Mutating a minibinder against a GxxExxY protein

A phenylalanine projected from a helix of the target, the GxxExxY protein of Candidatus Magasanikbacteria, beside the strand where an 89-residue minibinder lay. All structures and binding effects described here were predicted by computation, not measured.

Target sequence: MVNNNYTLRRNDLLYPELSYKINGVLFGVHNAIGGNNLERYVQKAVAIGLKKVRLKFEEQYYVPIKYNDKIVGKYFLDFLIEDKVVLELKRGRFIPKNIYSQVGQYLDSLGFKLAIIGCFAQDCVVIKRIVNHNLFS

Starting binder sequence: MAKLTEAELEEALRKGLKAAVETSGDGKSAAEMSLDELTQAVANYLGKNYPDEDEDEDTIVFSKKKMKKLKKKLKKNPKYKKLVKEFPK

Predicted structure:
């Protein structure tokens, strides 16, 4: 039994086997090419790793940004995996709080439950989960 | 990695091994997996269930230093060989 600080983790563990596979790909890429490569090289290596573990994915998934029903911008998600999980790749160890909010808004507008951000730092990869709580009310 | 009871390490190894075998894609049994693959599987489970201070319920950190330390613990764990025998390929 996990302690009470982690009781909600079982209820909040979305797609645990899929998340494990994705985490494995991210660590494997970092272990092979490190954290000092350009983000586009990391993205290509991650795509190769996702194919190797036989996950379906789309790259550069389009997200319109709207105001009063007009498109005022656009965003492209790095990956949509198994039509379920958004994966974003970043360099560096830290993610600004506004990025958490932006990704959360994209999940809500698109109807997805989970995003994973993989941050490739020099000595580690930091893997962060962002959960769309609006789909669990 | 925080200090773990033997039960916590065994559970992490068992659940990490199950997930790792399912992701191999080449029909590998647990006995055919490298120590590095097994270490990653255990680290993934531990990061979610027993996070270090730079981790939380939503954040897992894989570093070479942490993984090297965990790999050492797995090499010395007598239950490692038993658990490998219990998993189907």
């Amino acid at each position: 039994m996990v302690n009470n600080n982690y009781t909600l983790r079982r209820n909040d563990l979305l797609y645990p086997e899929l998340s494990y596979k994705i985490n494995g790909v991210l660590f494997g890429v970092h272990n092979a090419i490190g954290g000092n490569n350009l983000e586009r090289y990391v993205q290509k290596a991650v795509a190769i790793g996702l194919k190797k573990v036989r996950l379906k994915f789309e790259e550069q998934y389009y997200v319109p940004i709207k105001y009063n029903d007009k498109i005022v911008g656009k965003y492209f998600l790095d990956f949509l995996i198994e039509d379920k999980v958004v994966l974003e790749l970043k360099r560096g160890r830290f993610i600004p709080k506004n990025i958490y909010s932006q990704v959360g808004q994209y999940l809500d507008s698109l109807g997805f439950k989970l995003a994973i951000i993989g941050c490739f730092a020099q000595d580690c990869v930091v893997i962060k989960r962002i959960v769309n709580h609006n789909l669990f009310s | 990695m925080a200090k773990l009871t033997e039960a916590e390490l065994e559970e992490a190894l068992r659940k990490g091994l199950k997930a790792a075998v399912e992701t191999s894609g080449d029909g590998k049994s647990a006995a055919e997996m490298s120590l590095d693959e097994l270490t990653q599987a255990v680290a993934n489970y531990l990061g979610k269930n027993y996070p270090d201070e730079d981790e939380d319920e939503d954040t897992i950190v894989f570093s070479k230093k942490k993984m090297k330390k965990l790999k050492k613990k797995l090499k010395k764990n007598p239950k490692y060989k038993k658990l490998v025998k219990e998993f189907p390929k």

Binder residues D58, I60 and F62 paired through their backbones with target R129, I127 and V125, while binder F62 and M67 rested against that phenylalanine, target F27. Each candidate was made from the parent, the best design so far, and its mutations were carried forward only if predicted binding improved.

The first candidate carried D56N, E57D, D58S and T59S. In the parent, D56 formed a salt bridge and T59 a hydrogen bond with target K128, D58 lay against target R129, and E57 had no steady partner. Following these mutations, the binder was predicted to bind less tightly. It could not be placed reliably, but removing negative charge near a lysine and an arginine may have weakened the attraction.

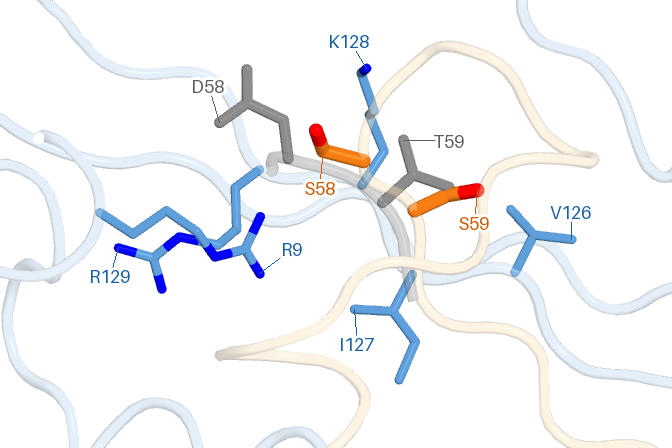
D58S and T59S are laid onto the parent's pose near target R9 and V126 to R129, with old side chains gray, new ones orange and target residues blue. These views use one predicted model apiece and draw its polar contacts as dashes; only those that persist from model to model count as bonds in the text.

The second candidate combined N49H and F62R. N49 had no steady contact, whereas F62 packed against target F27, V125 and I127. When it came to this pair, predicted binding got worse. No dependable pose emerged; a charged arginine probably suited that hydrophobic patch poorly.

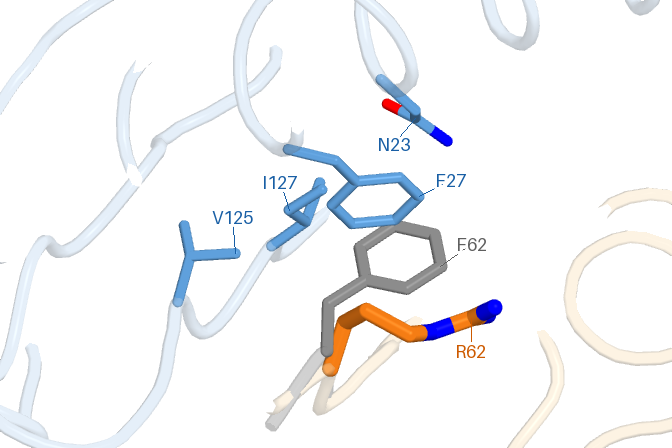
F62R is shown with target N23, F27, V125 and I127.

The third candidate replaced the same ring through F62Q and added K48W, where the lysine had no lasting contact. In the presence of these mutations, modelled binding appeared greatly diminished. The binder's position was uncertain. Glutamine would offer the patch less nonpolar surface, although the bulky tryptophan may also have contributed.

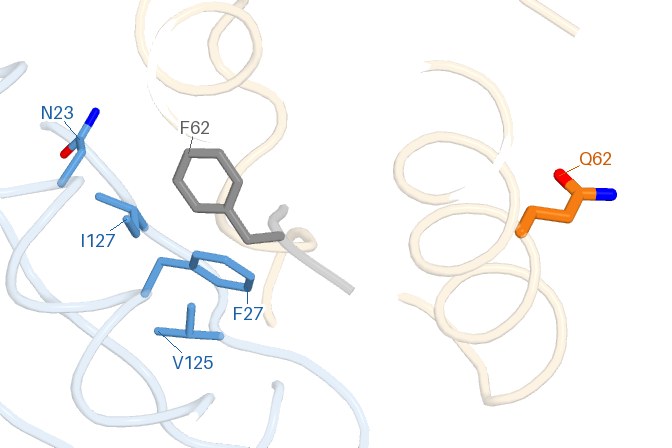
F62Q is laid onto the parent's pose beside target N23, F27, V125 and I127.

The fourth candidate paired G47D with I60V. G47 had no steady partner, and I60 shared a backbone hydrogen bond with target I127. The pair seemed to hurt predicted binding. No reliable pose showed why, but valine can make the same backbone bond, so its smaller size or the added aspartate was the likelier cause.

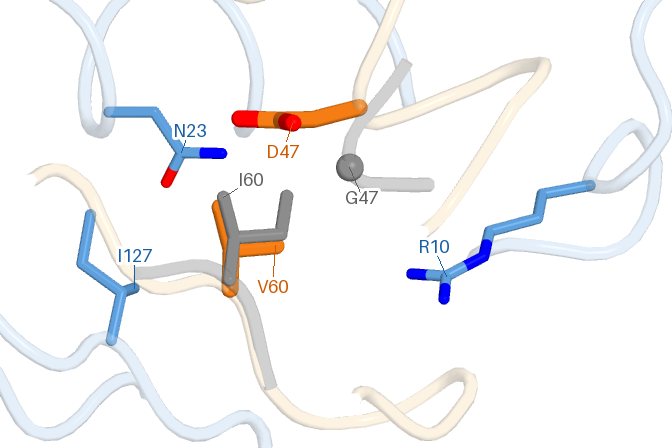
I60V and G47D are shown with target R10, N23 and I127.

The fifth candidate carried N49E and F62D, changing the unengaged asparagine and the ring against target F27. If these mutations were made, the prediction ran, binding would be severely compromised. The complex was poorly defined, plausibly because burying a carboxylate among nonpolar side chains is costly.

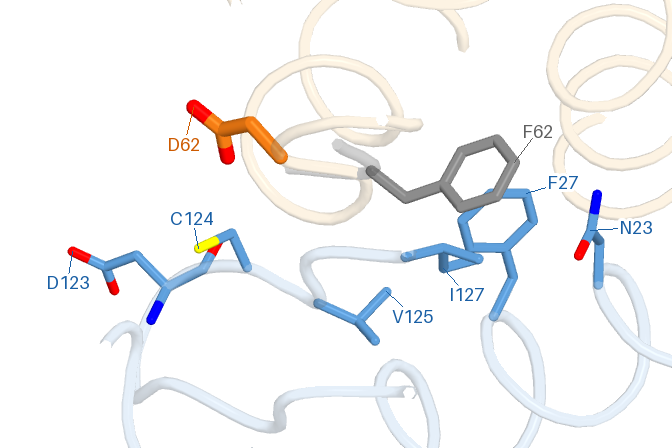
F62D is shown with target F27, V125, I127 and their neighbours.

The sixth candidate combined Q40L, E57R, D58Q and F62I. Q40 had grazed target N23 and G24, E57 was unengaged, D58 met target R129, and F62 covered the hydrophobic patch. Following these mutations, the binder was expected to bind less tightly. Its placement was again unreliable. Isoleucine may have been a poor match for a flat ring, or the loop's lost negative charge may have mattered.

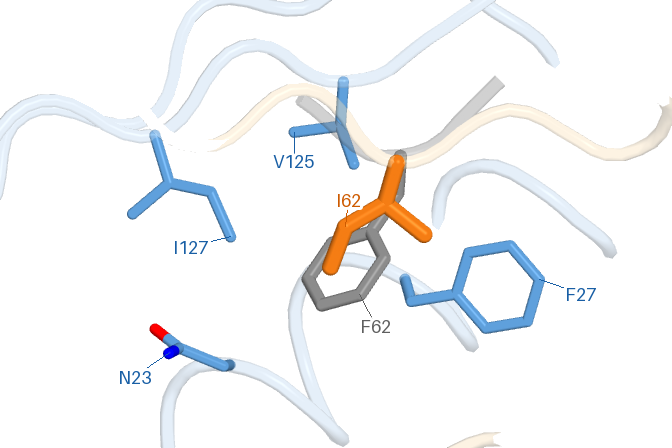
F62I is shown with target N23, F27, V125 and I127.

The seventh candidate carried T23S in the first helix and K48Q in the second. T23 had brushed target Y20, and K48 had no steady partner. When it came to these mutations, predicted binding got much better, and the candidate became the parent. The binder shifted, bringing S23 against target K21 and E11 into a salt bridge with target R9. Q48 packed against target L13, S19 and Y20 and hydrogen-bonded to target N23 and the backbones of P16 and Y20. A neutral amide, able to donate and accept hydrogen bonds, probably suited this site better than lysine, though neither mutation was tested alone.

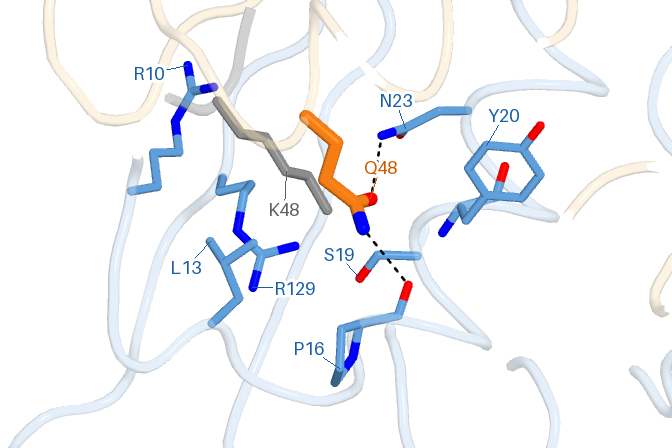
K48Q is shown with target L13, P16, S19, Y20, N23 and their neighbours.

The eighth candidate combined S23A, Q40E and D56N. S23 had touched target K21, Q40 had met target F27 and the backbone of G24, and D56 had bridged to target K128. In their presence, computed binding appeared sharply diminished. The binder moved: A23 lay against target Y20, E40 only grazed target F27, and the backbone of N56 bonded to target R9. Losing the salt bridge and placing a charge beside an aromatic ring were both plausible causes.

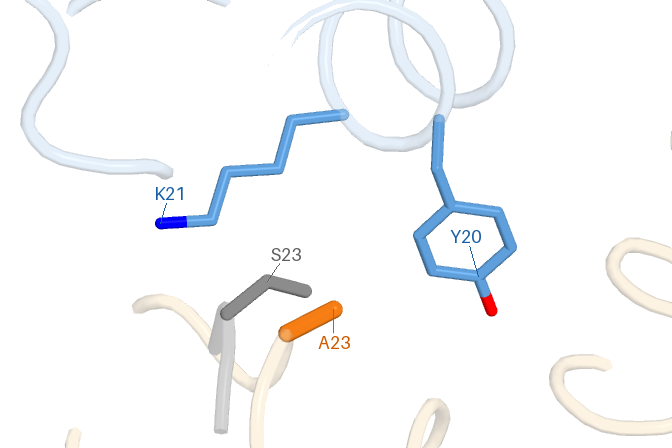
S23A is shown with target Y20 and K21.

The ninth candidate carried E8D and D56L. E8 had brushed target Y6, and D56 had paired with target K128. These mutations seemed to harm predicted binding. D8 had no steady contact and L56 scarcely reached the lysine, suggesting that a hydrocarbon could not stand in for the charge pair.

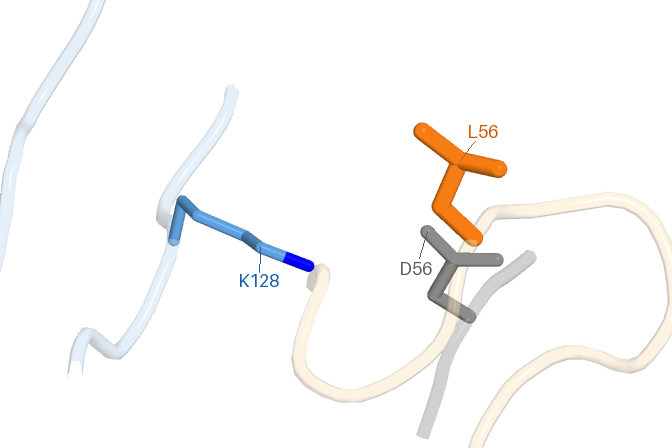
D56L is shown with target K128.

The tenth candidate combined E8I, Q40I and E53P. E8 had lightly touched target Y6, Q40 had engaged target G24 and F27, and E53 had no regular partner. If these were made, the models indicated, binding would probably be improved, and all were kept. I40 packed against target F27 and N31, P53 grazed target T7, and I8 made no steady contact. Binder D58 gained a salt bridge with target R10. Isoleucine plausibly complemented the target's ring, but its share of the gain was not isolated.

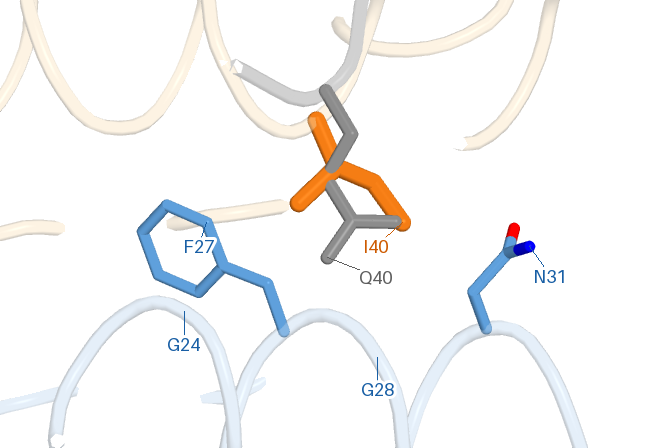
Q40I is shown with target G24, F27, G28 and N31.

The eleventh candidate carried K3N, T5S, A12S and P51L. Only P51 had held steady contacts, with target T7 and R10. Following these mutations, the binder was predicted to bind more tightly, and it became the parent. N3 paired backbones with target N4 and hydrogen-bonded to target N5, while L51 paired backbones with target T7 and packed against target R9. S5 and S12 stayed unengaged. Unlike proline, leucine has a backbone NH, which may have helped secure the target's N-terminal loop.

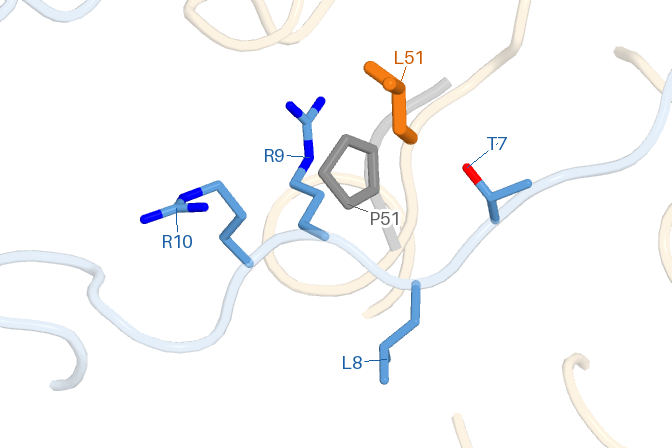
P51L is shown with target T7, L8, R9 and R10.

The twelfth candidate combined G25Y, L51E and M67S. The backbone of G25 had bonded to target K52 and R54, L51 had held target T7 and R9, and M67 had grazed target N31. As for this set, predicted binding got much worse. Y25 packed against target K52, V53 and R54, but E51 only brushed target N5 and Y6, and binder A2 and N3 lost contacts. Loosening the target's N-terminal loop probably outweighed the new packing.

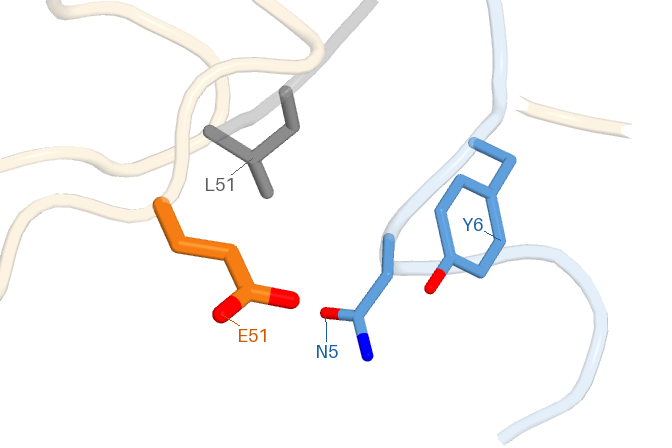
L51E is shown near target N5 and Y6, with the parent laid onto the new pose.

The thirteenth candidate carried N3Y and Y50K. N3 had bonded to target N4 and N5, and Y50 had lain along target Y6, T7 and L8. With both mutations present, modelled binding appeared diminished. Y3 found no steady partner, and K50 barely reached target R10. Binder A2, L4 and L46 also left target Y6, again suggesting a weaker hold on that loop.

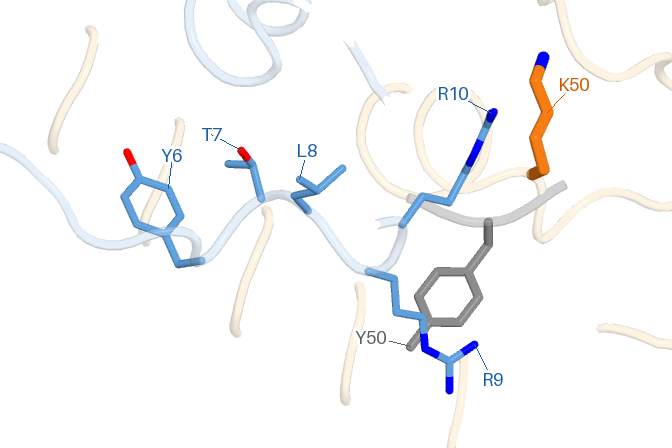
Y50K is shown with target Y6 to R10.

The fourteenth candidate paired L13M in the first helix with K73L in the third, where neither old residue steadily touched the target. The pair seemed to help predicted binding and was carried forward. Neither new residue made a steady contact, and binder G16 and S23 lost theirs with target Y20 and K21, so the contacts did not explain the gain.

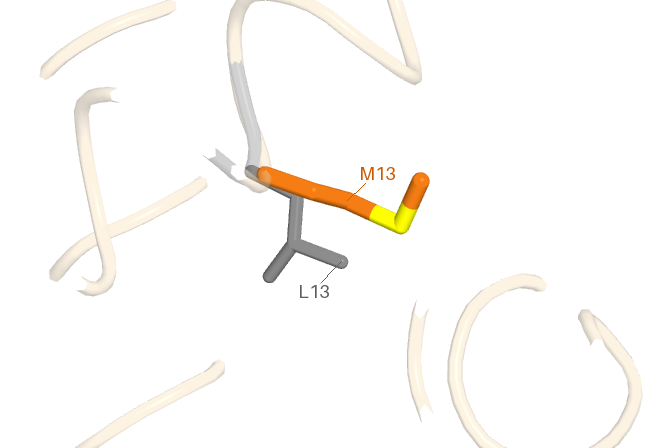
L13M is shown with no target residue close enough to draw.

The fifteenth candidate combined A19Y, N49H and F62Y. A19 had packed against target Y20, N49 had paired backbones with target R9, and F62 had met target F27 and V125. If these were made, binding would be compromised, according to the prediction. The new residues kept those contacts, although binder D36 lost its hydrogen bond to target N31. The cause was unclear; the hydroxyl of Y62 may have been unwelcome in a nonpolar patch.

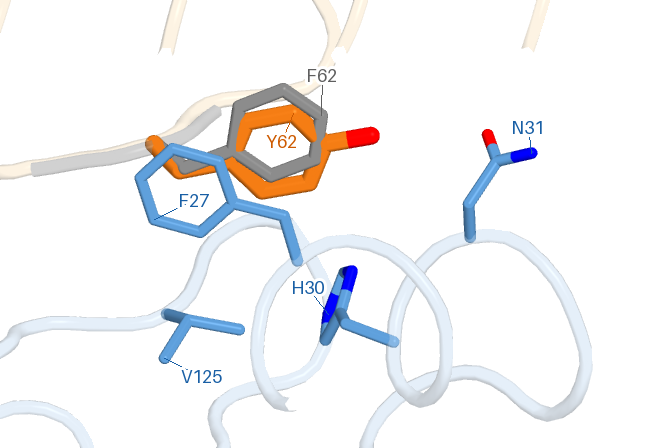
F62Y is shown with target F27, H30, N31 and V125.

The sixteenth candidate joined A41L to F62Y. The backbone of A41 had bonded to target Y20, and F62 had rested on target F27 and V125. Following these mutations, the binder was expected to bind far less tightly. Y62 kept its contacts and reached target H30, but L41 merely grazed target Y20. Leucine may have been too large for a close approach, though the tyrosine could have shared the blame.

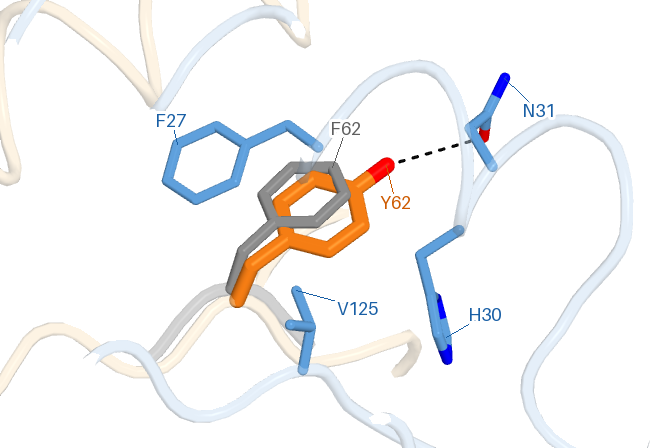
F62Y is shown in this candidate beside target F27, H30, N31 and V125.

The seventeenth candidate carried Y50E, D56E and T59W. Y50 had covered target Y6 to L8, while D56 and T59 had both engaged target K128. When it came to these mutations, predicted binding got far worse. The binder shifted, E50 had no steady contact, E56 held the lysine only through a backbone hydrogen bond, and W59 packed against target V126 and K128. The tryptophan apparently could not repay the lost tyrosine packing and salt bridge.

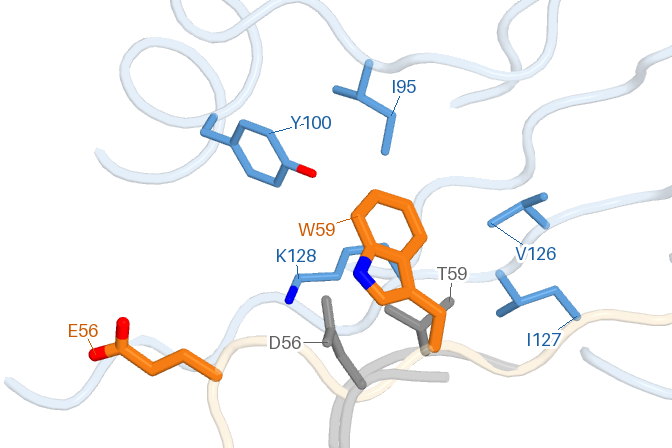
T59W and D56E are shown with target I95, Y100 and V126 to K128.

The best design was the fourteenth candidate, predicted to bind far better than the start and modelled with a confident interface. It carried K3N, T5S, E8I, A12S, L13M, T23S, Q40I, K48Q, P51L, E53P and K73L.

Final binder sequence: MANLSEAILEESMRKGLKAAVESSGDGKSAAEMSLDELTIAVANYLGQNYLDPDEDEDTIVFSKKKMKKLKKLLKKNPKYKKLVKEFPK

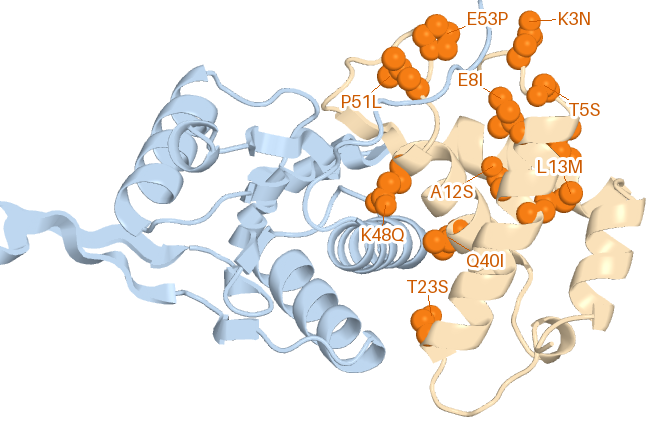
The final complex shows the target in pale blue and the binder in pale orange, with side chains that differ from the start as orange spheres.

Because mutations always came in groups, the preference at each position remained an inference. The predictions favored a binder strand, I60 to F62, paired with target V125 to I127, with phenylalanine at binder position 62 and a nonpolar isoleucine at 40 against target F27. They favored an acidic loop, with binder D56, D58 and the adjoining T59 facing target K128. Near target Y20, they favored a neutral glutamine at binder position 48 and a small alanine at 41, while binder N3, Y50 and L51 held the target's N-terminal loop through hydrogen bonds and packing. They disfavored designs that replaced binder F62 or D56, even with similar residues, added bulk at binder positions 3, 41 or 59, or placed charge at 40, 50 or 51.